# Antibody swaps against a bacterial GIY-YIG domain protein

The target is a GIY-YIG domain-containing protein from bacteria, and the sequence used here may be just one domain of it.

Target sequence: MKQGYVYIMSNHSRSTLYIGVTSNLERRILEHKSSTGSKFTTHYHLTDLLYYEPVEGMENAIRREKQLKAWHREWKWTLINAENPDLKDLSVGWFTEKEIQEYSRNANGRSP

The binder is an antibody Fv, starting from: VH: EVTLKESGPALVKPTQTLTLTCTFSGFSLSTGFVTVGWIRQPPGKALEWLANIENHDEKYYNPSLKNRLTISKDTSKNQVVLTMTNMDPVDTATYYCARIRFFRVVVWGQGTMVTVSS VL: DIQMTQSPSSLSASVGDRVTITCLASEDIDRYLAWYQQKPGKAPKLLIYAADRLESGVPSRFSGSGSGTDYTLTISSLQPEDFATYYCQQTDDDSLTFGGGTKVEIK

The predicted pose of the binder on its target:
């Protein structure tokens, strides 16, 4: 059974939230940090991971992602603050600067 | 340099529980995103993935073996432990510890042969 | 789980030959495929990831190709050190499924 992740990204000022779903969290977060994710996350520099949760089955993960997208902004922040009260980038140290730059040079390239 | 080394018994009797320890160096479970896993290979046969553990305690198990496997970590010792219950002669294999990135094995341990026999 | 079917199971070839090994996935894996080389008594070694990207230090005679469900490893001119067993592995989902292997033997 394919496991999924629902996750929330933000910019440095924490003014904008992006909710996504993926089957490979490591791969997807590299895409966001390399400015090769969605047009929205690239434009707003949404590179900081504030929250993620595993979900059993991708169908359930997609359903959870849709649920969270429909939530009021304050409910999303309540969810984030419960697990990450300091609003730290949970993905600090996941990738070297060299890895991020290498993938960025191949902006239309595939994730590793 | 990243290295991983497997340790555990070379011989196990049927029905016994196998415990394997992976001791590694060149990386830590305390920072970043790190996955350590186990793969086995019966003599002359294909590779079979068993389990992964991420440094944030997310665990993944081969569905066909899930009821028999437990993976755990000791971050301070740079160790990952695999336990497999109810061993059977068909479980005779070389067991590899591995560093995993993006669902692929980037560094393999040397492997340890485990024979299950009366 | 994503099943990986590898062919042939074995082949015989001479030094200098072009060798082609095929791996079929039971569903589209979007080029998330790795190739490994294993010599007798040794752990496998990663050769190729993401279907067509060579791991650092791997000779350029190795190449990968394919998309969707069909993938190929090619050795353009077989060398003596290339006689080994080769495995594919899907890296698309968390089942980490391997192919059955292809043993490349000296003719």
């Amino acid at each position: 059974m394919k496991q999924g992740y629902v996750y929330i990204m933000s910019n440095h000022s924490r003014s904008t939230l992006y909710i996504g779903v993926t089957s490979n969290l490591e791969r997807r977060i590299l895409e966001h940090k390399s400015s090769t994710g969605s047009k929205f996350t690239t434009h707003y520099h949404l590179t900081d991971l504030l929250y993620y949760e595993p979900v059993e089955g991708m169908e359930n993960a997609i359903r959870r992602e849709k649920q969270l997208k429909a939530w009021h902004r304050e409910w999303k922040w309540t969810l984030i603050n419960a697990e990450n009260p300091d609003l730290k980038d949970l993905s600090v140290g996941w990738f070297t600067e060299k890895e991020i730059q290498e993938y960025s040079r191949n902006a239309n390239g595939r994730s590793p | 340099e990243v290295t991983l080394k497997e340790s555990g018994p070379a011989l196990v009797k049927p029905t016994q529980t196998l415990t394997l320890t992976c001791t590694f160096s060149g990386f830590s479970l305390s920072t970043g995103f790190v996955t350590v896993g186990w793969i086995r290979q019966p003599p002359g046969k294909a590779l079979e993935w068993l389990a992964n553990i991420e440094n944030h305690d997310e665990k993944y198990y081969n569905p066909s073996l899930k009821n028999r496997l437990t993976i755990s970590k000791d971050t301070s010792k740079n160790q990952v432990v695999l336990t497999m219950t109810n061993m059977d002669p068909v479980d005779t294999a070389t067991y590899y510890c591995a560093r995993i990135r993006f669902f692929r094995v980037v560094v393999w341990g040397q492997g340890t042969m485990v024979t299950v026999s009366s | 789980d994503i099943q990986m079917t590898q062919s042939p199971s074995s082949l015989s070839a001479s030094v200098g030959d072009r060798v082609t090994i095929t791996c079929l996935a039971s569903e589209d894996i979007d080029r998330y495929l790795a190739w490994y080389q294993q010599k007798p008594g040794k752990a496998p070694k990663l050769l190729i990831y993401a279907a067509d990207r060579l791991e650092s230090g791997v000779p350029s005679r190795f190449s990968g190709s394919g998309s969707g469900t069909d993938y190929t490893l090619t050795i353009s001119s077989l060398q003596p050190e290339d006689f080994a067993t080769y495995y594919c592995q899907q890296t698309d989902d968390d089942s980490l499924t391997f192919g059955g292997g292809t043993k490349v033997e000296i003719k």

The site centres on the target helix bearing Glu26 and Arg27. Around it lie strand residues such as Tyr5 and Tyr52, an aromatic loop with Trp94 and Phe95, the helical Glu83 and Glu99, and a tail ending in Arg110, Ser111 and Pro112.

Antibody residues carry H: for the heavy chain or L: for the light chain, and target residues have no prefix. Numbering runs sequentially along each chain. Every structure and every effect on binding is computed rather than measured, reflecting how a prediction model judges the interface. Each candidate is built from, and compared with, the best design so far, called the reference.

## H:Arg101 to Lys

Can one positive side chain stand in for another in CDR-H3? H:Arg101 to Lys is predicted to destabilize the complex severely. The arginine forms salt bridges with both Glu26 and Glu99, while the lysine candidate cannot be placed reliably. Charge alone seems insufficient, perhaps because spanning two carboxylates takes arginine's broad guanidinium group.

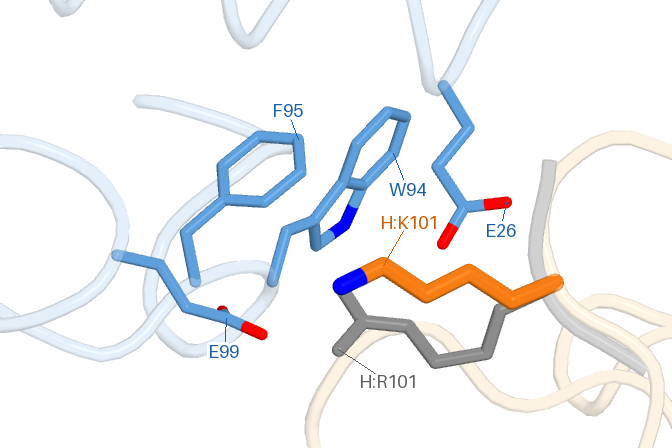
H:Arg101 to Lys, overlaid on the reference pose, with the old side chain gray, the new one orange, and target residues Glu26, Trp94, Phe95 and Glu99 blue. Here and below, any dashes link polar atoms that lie close in one sampled model; the text follows the consensus of the predictions, so the two can differ.

## L:Arg53 to Gln

What follows from swapping L:Arg53 to Gln in CDR-L2? Predicted stability stays about level. The arginine rests against Arg110 and hydrogen-bonds to its backbone, but brings two positive charges together. Glutamine makes no lasting contact, and H:Arg104 gains packing against Pro112. Relief of repulsion may offset the lost contacts.

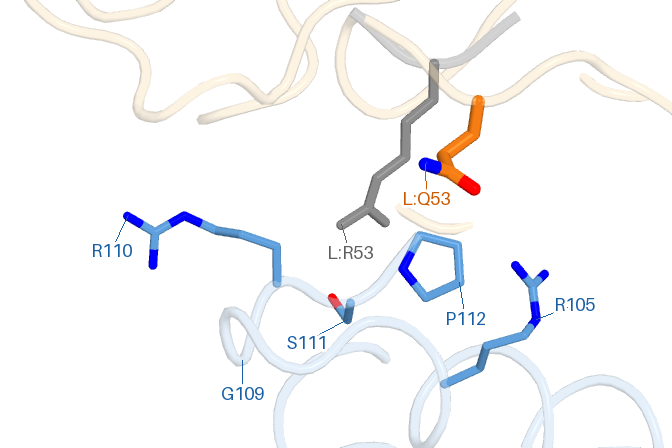
L:Arg53 to Gln beside Arg105, Arg110 and Pro112.

## H:Phe33 to Met and L:Arg53 to Asp

How does H:Phe33 to Met fare alongside L:Arg53 to Asp? The pair is predicted to destabilize the complex greatly. In the reference, the CDR-H1 phenylalanine lies against Glu26 and Trp94, and L:Arg53 meets Arg110. The candidate has no dependable pose, and this comparison cannot divide the blame between its swaps.

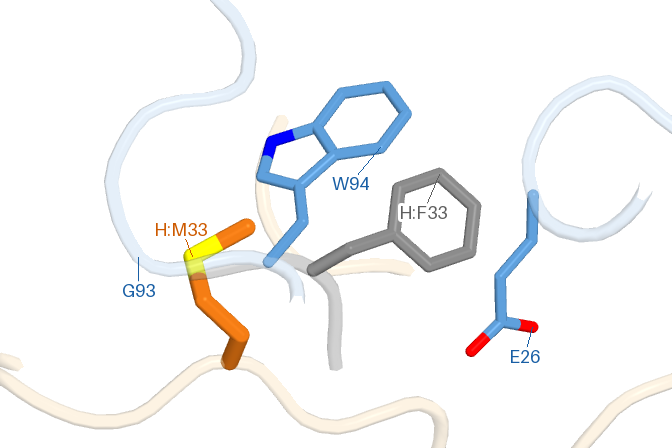
H:Phe33 to Met, overlaid on the reference pose near Glu26 and Trp94.

## H:Arg104 to Lys and L:Tyr32 to Asn

What happens when H:Arg104 to Lys accompanies L:Tyr32 to Asn? Together they are predicted to destabilize the complex. Lysine keeps the hydrogen bond to the Pro112 backbone, while asparagine replaces tyrosine's packing against Arg27 with a hydrogen bond. Two bonds vanish elsewhere, from the H:Phe102 backbone to Arg27 and from L:Arg53 to the Arg110 backbone. The tyrosine ring may help position Arg27, though neither swap is tested alone.

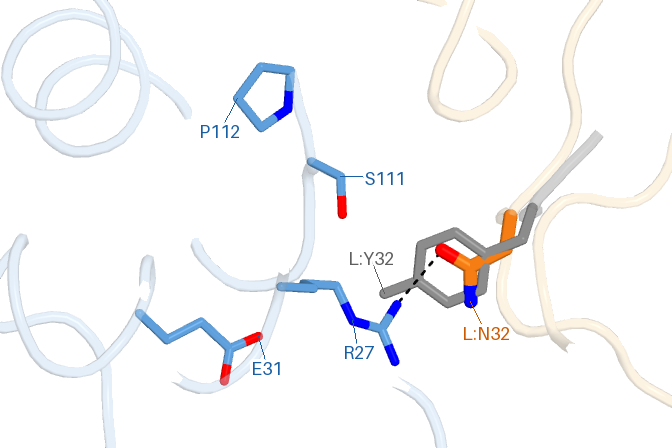
L:Tyr32 to Asn with Arg27, Glu31 and Pro112.

## L:Tyr49 to Arg

Does the framework swap L:Tyr49 to Arg shift the balance? It leaves the modelled complex about as stable as before. Tyrosine sits against Pro112, whereas arginine reaches Tyr103. L:Arg53 picks up Asn106 but gives up its bond to the Arg110 backbone, and L:Arg31 stops packing against Arg110. These exchanges appear to cancel.

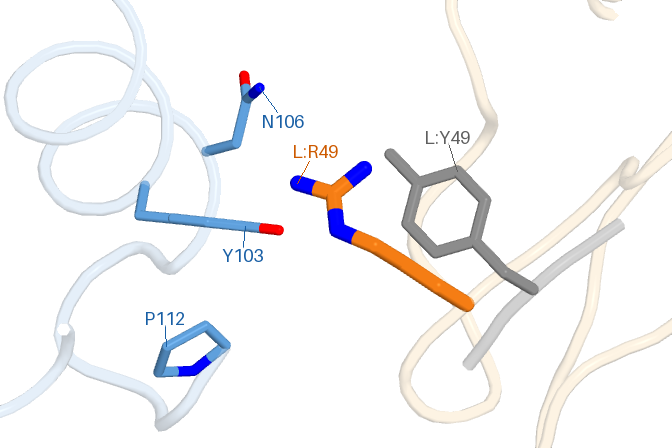
L:Tyr49 to Arg among Tyr103, Asn106 and Pro112.

## L:Asp93 to Tyr

What does L:Asp93 to Tyr do in CDR-L3? A large destabilization is predicted. The aspartate lies against Lys2, and with tyrosine the model finds no convincing arrangement of the complex. A small acidic group may suit that lysine's surroundings better than a bulky ring, although this contact hardly explains so large an effect.

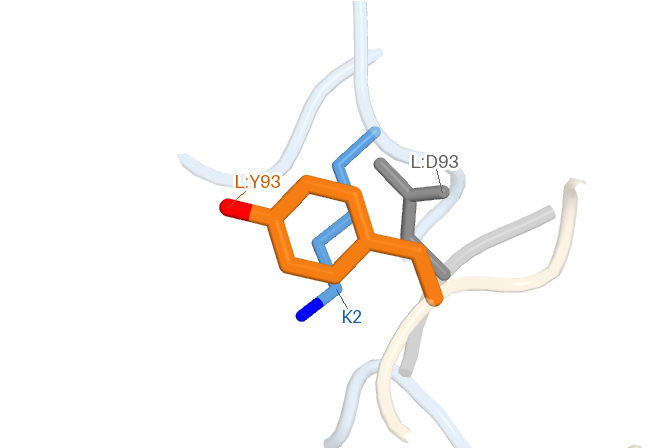
L:Asp93 to Tyr next to Lys2.

## H:Phe33 to Lys

How does the complex respond to H:Phe33 to Lys? The swap is predicted to destabilize it sharply. Lysine could in principle pair with Glu26, but no trustworthy pose emerges. A flexible, charged chain probably cannot replace the flat surface that phenylalanine presents to Glu26 and Trp94.

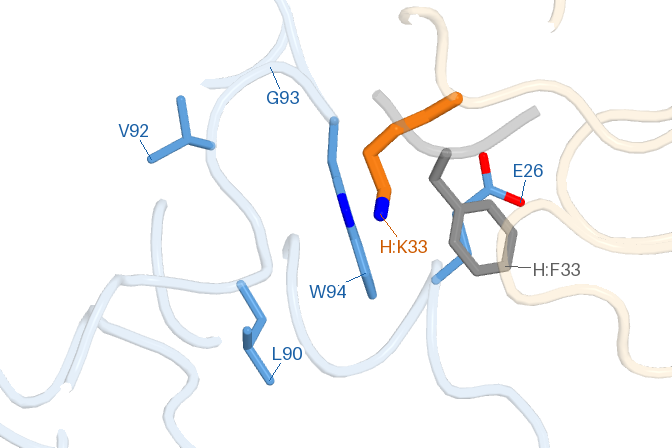
H:Phe33 to Lys, overlaid on the reference pose near Glu26, Val92 and Trp94.

## H:Phe33 to Val

What about H:Phe33 to Val, which keeps the position hydrophobic? This too is predicted to destabilize the complex strongly, and the candidate's placement is uncertain. Short, branched valine presumably fills too little of the space that the ring occupies beside Glu26 and Trp94.

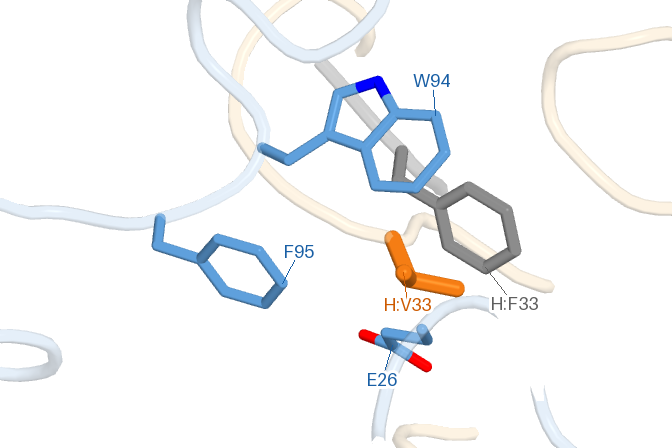
H:Phe33 to Val, overlaid on the reference pose near Glu26, Trp94 and Phe95.

## H:Gly32 to Thr

What comes of adding a side chain next door, with H:Gly32 to Thr? The predicted complex is much less stable. Glycine only grazes Val92, Gly93 and Trp94, and the threonine candidate yields no reliable structure. Those light contacts explain little, but threonine might crowd the target loop or disfavor a backbone shape that CDR-H1 needs.

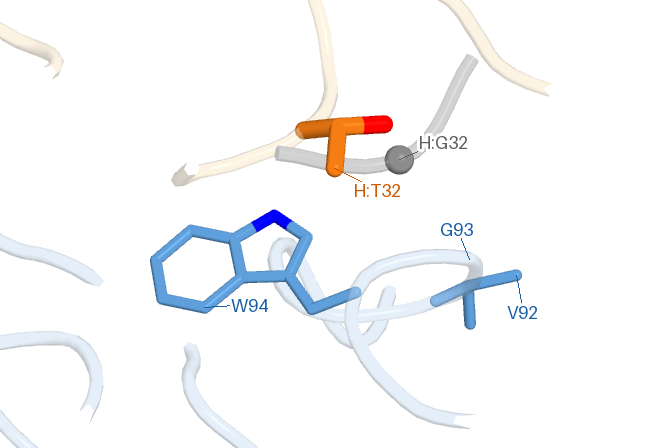
H:Gly32 to Thr beside Val92, Gly93 and Trp94.

## H:His56 to Arg and L:Asp92 to Tyr

Where does pairing H:His56 to Arg with L:Asp92 to Tyr lead? Computed stability is essentially unchanged. Histidine merely brushes Tyr52, while arginine packs against it and forms a salt bridge with Glu83. Either residue at L:92 only skims Lys2 and Arg27, and L:Asp94 gains contact with Lys2. The added contacts bring no net benefit, though one swap could mask the other.

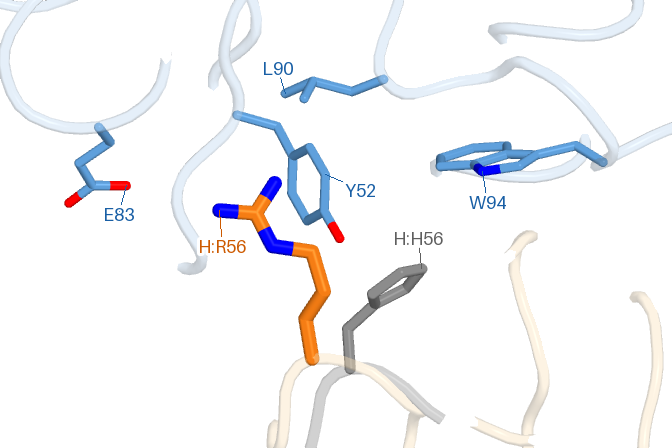
H:His56 to Arg with Tyr52, Glu83 and Trp94.

## H:Glu58 to Val

What is the effect of H:Glu58 to Val in CDR-H2? It is predicted to stabilize the complex, and this candidate replaces the starting design as the reference. Glutamate packs against Pro54 alone, while valine meets both Pro54 and Tyr5. A compact nonpolar side chain likely suits these two rings better than a carboxylate, which is costly to draw out of water.

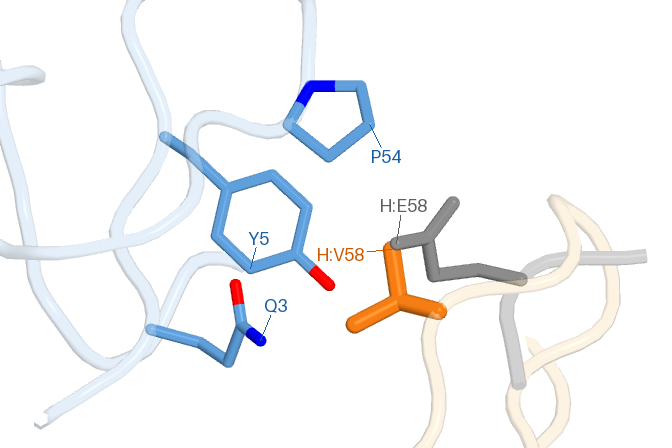
H:Glu58 to Val near Gln3, Tyr5 and Pro54.

## L:Asp30 to Leu

Does L:Asp30 to Leu matter in CDR-L1? The prediction is neutral, so the swap is not kept. In the current reference, the aspartate forms a salt bridge with Arg110, whereas leucine has no consistent partner. That bridge apparently contributes little, perhaps because the target's tail is mobile.

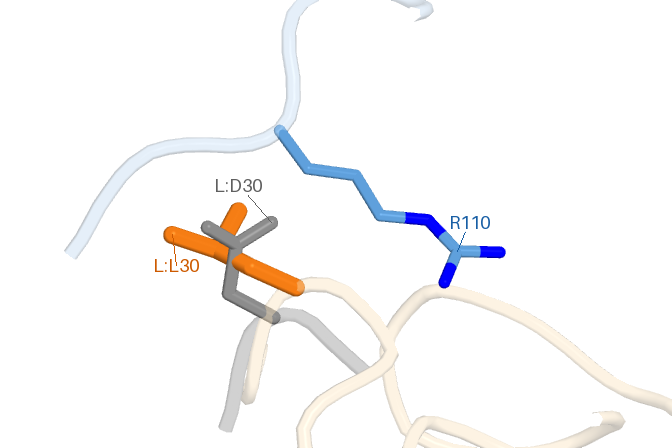
L:Asp30 to Leu and the target's Arg110.

## H:His56 to Lys

How does H:His56 to Lys perform as a single swap? It is predicted to stabilize the complex and joins H:Val58 in the reference. Lysine retains the packing against Tyr52 that histidine makes in this background, adding a hydrogen bond to that residue's backbone and a salt bridge with Glu83. Elsewhere, H:Phe33 gains Tyr5 and Tyr52, L:Tyr49 bonds to Glu102, and H:Val58 loses Tyr5.

Arginine also reaches Glu83 in the earlier, neutral pair, so the bridge may not be the whole explanation. The backbone bond could matter, but those candidates also differ at H:58 and L:92.

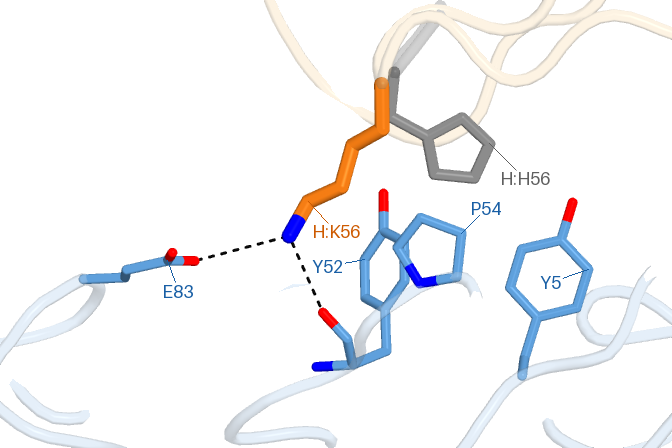
H:His56 to Lys among Tyr5, Tyr52, Pro54 and Glu83.

## H:Leu29 to Phe and H:Tyr60 to Thr

What results from combining H:Leu29 to Phe with H:Tyr60 to Thr? The pair is predicted to stabilize the complex, and both swaps carry forward. Neither residue at H:29 holds a steady contact with the target. At H:60, tyrosine packs against Gln3 and hydrogen-bonds to Tyr5, while threonine scarcely reaches Gln3.

Meanwhile H:Glu54 settles against Tyr5 and H:Lys56 against Pro54, as H:Phe33 loses Tyr5 and L:Tyr49 loses its bond to Glu102. The heavy-chain loops may be settling into a better fit, but neither swap can claim the gain alone.

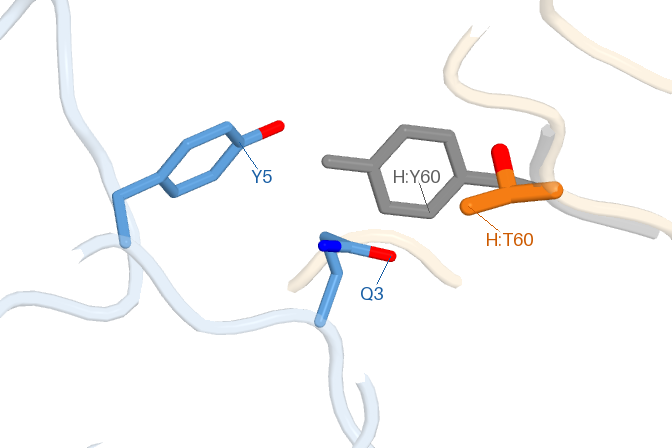
H:Tyr60 to Thr beside Gln3 and Tyr5.

## H:Arg101 to Tyr and L:Asp30 to Tyr

What do two new rings bring, through H:Arg101 to Tyr and L:Asp30 to Tyr? They are predicted to destabilize the complex heavily, leaving no credible pose. In the reference, the arginine bridges Glu26 and Glu99 and bonds to the Trp94 backbone, while the aspartate only grazes Arg110. The earlier single swaps make the loss of arginine the likelier cause, though this pair does not isolate it.

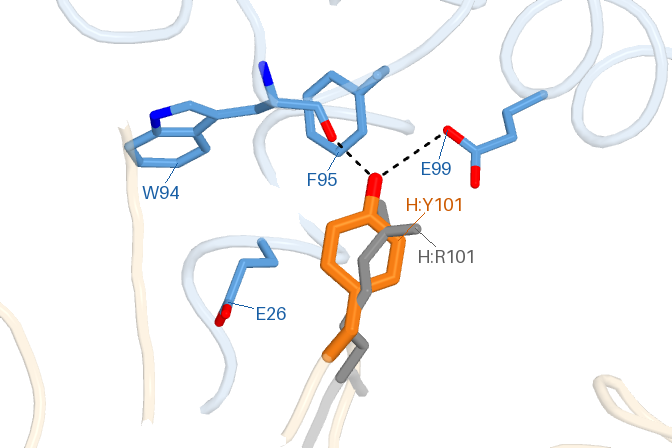
H:Arg101 to Tyr with Glu26, Trp94, Phe95 and Glu99.

## L:Arg31 to Trp

How does L:Arg31 to Trp play out in CDR-L1? Predicted stability hardly moves, and the reference stands. Arginine lies against Arg110 despite their like charges, whereas tryptophan covers Arg110 and Ser111. However, the charge of L:Arg53 now sits close to Arg110, so the repulsion may simply have moved.

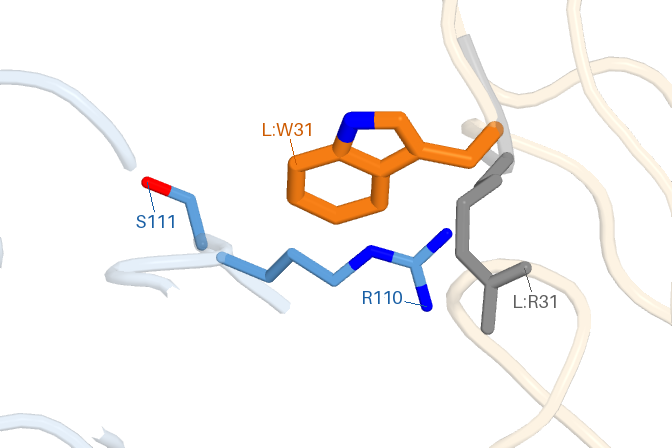
L:Arg31 to Trp next to Arg110 and Ser111.

## H:Phe33 to Val

What does H:Phe33 to Val do in the present reference? Once again it is predicted to destabilize the complex greatly. This time the contacts can be compared: phenylalanine touches Leu25, Glu26 and Trp94, while valine keeps only the latter two. That supports the inference that the ring's reach matters, beyond its hydrophobicity.

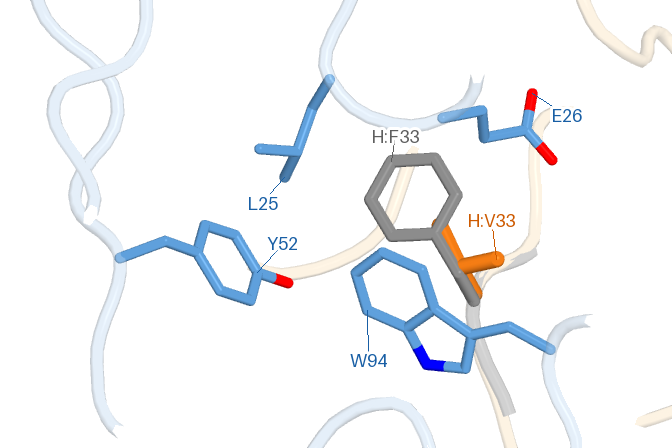
H:Phe33 to Val among Leu25, Glu26, Tyr52 and Trp94.

## L:Arg31 to Asp

What does reversing a charge with L:Arg31 to Asp change? It makes no appreciable difference to predicted stability and is not retained. Aspartate turns a like-charge contact with Arg110 into a salt bridge. As at L:30, pairing with this tail residue seems to be worth little.

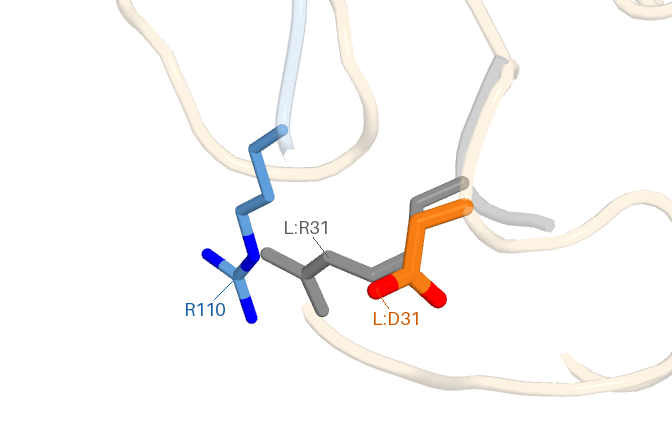
L:Arg31 to Asp beside Arg110.

## The overall best design

The best design carries H:Leu29 to Phe, H:His56 to Lys, H:Glu58 to Val and H:Tyr60 to Thr, with the light chain unchanged. Together these swaps are predicted to stabilize the complex greatly relative to the start, and the interface is modelled with confidence.

Its sequences are: VH: EVTLKESGPALVKPTQTLTLTCTFSGFSFSTGFVTVGWIRQPPGKALEWLANIENKDVKTYNPSLKNRLTISKDTSKNQVVLTMTNMDPVDTATYYCARIRFFRVVVWGQGTMVTVSS VL: DIQMTQSPSSLSASVGDRVTITCLASEDIDRYLAWYQQKPGKAPKLLIYAADRLESGVPSRFSGSGSGTDYTLTISSLQPEDFATYYCQQTDDDSLTFGGGTKVEIK

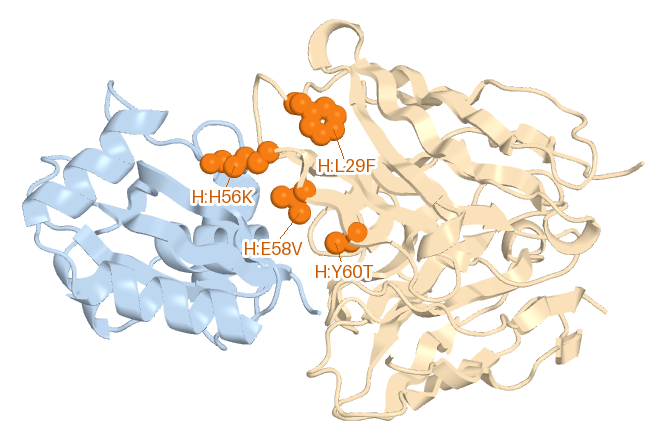
The whole final complex, with the target pale blue, the binder pale orange, and side chains that differ from the start as orange spheres.

## What this target wants from a binder

The predictions favor an interface anchored by the heavy chain, with arginine at H:101 to span Glu26 and Glu99, and phenylalanine at H:33 to cover Leu25, Glu26 and Trp94. H:Phe102 also packs broadly and bonds through its backbone to Glu26 and Arg27, although no swap tests it.

Along the target's strands, they favor a compact nonpolar valine at H:58 and a lysine at H:56 that reaches both Glu83 and the Tyr52 backbone. Threonine at H:60 and phenylalanine at H:29 are supported only as a pair.

The predictions argue against lysine at H:101, lysine or valine at H:33, and the added bulk of threonine at H:Gly32 or tyrosine at L:Asp93. They also favor keeping L:Tyr32 against Arg27, along with H:Arg104, though those two are only changed together. Light-chain positions facing the target's tail tolerate varied single swaps, but adjusting charge around Arg110 offers little predicted gain in binding.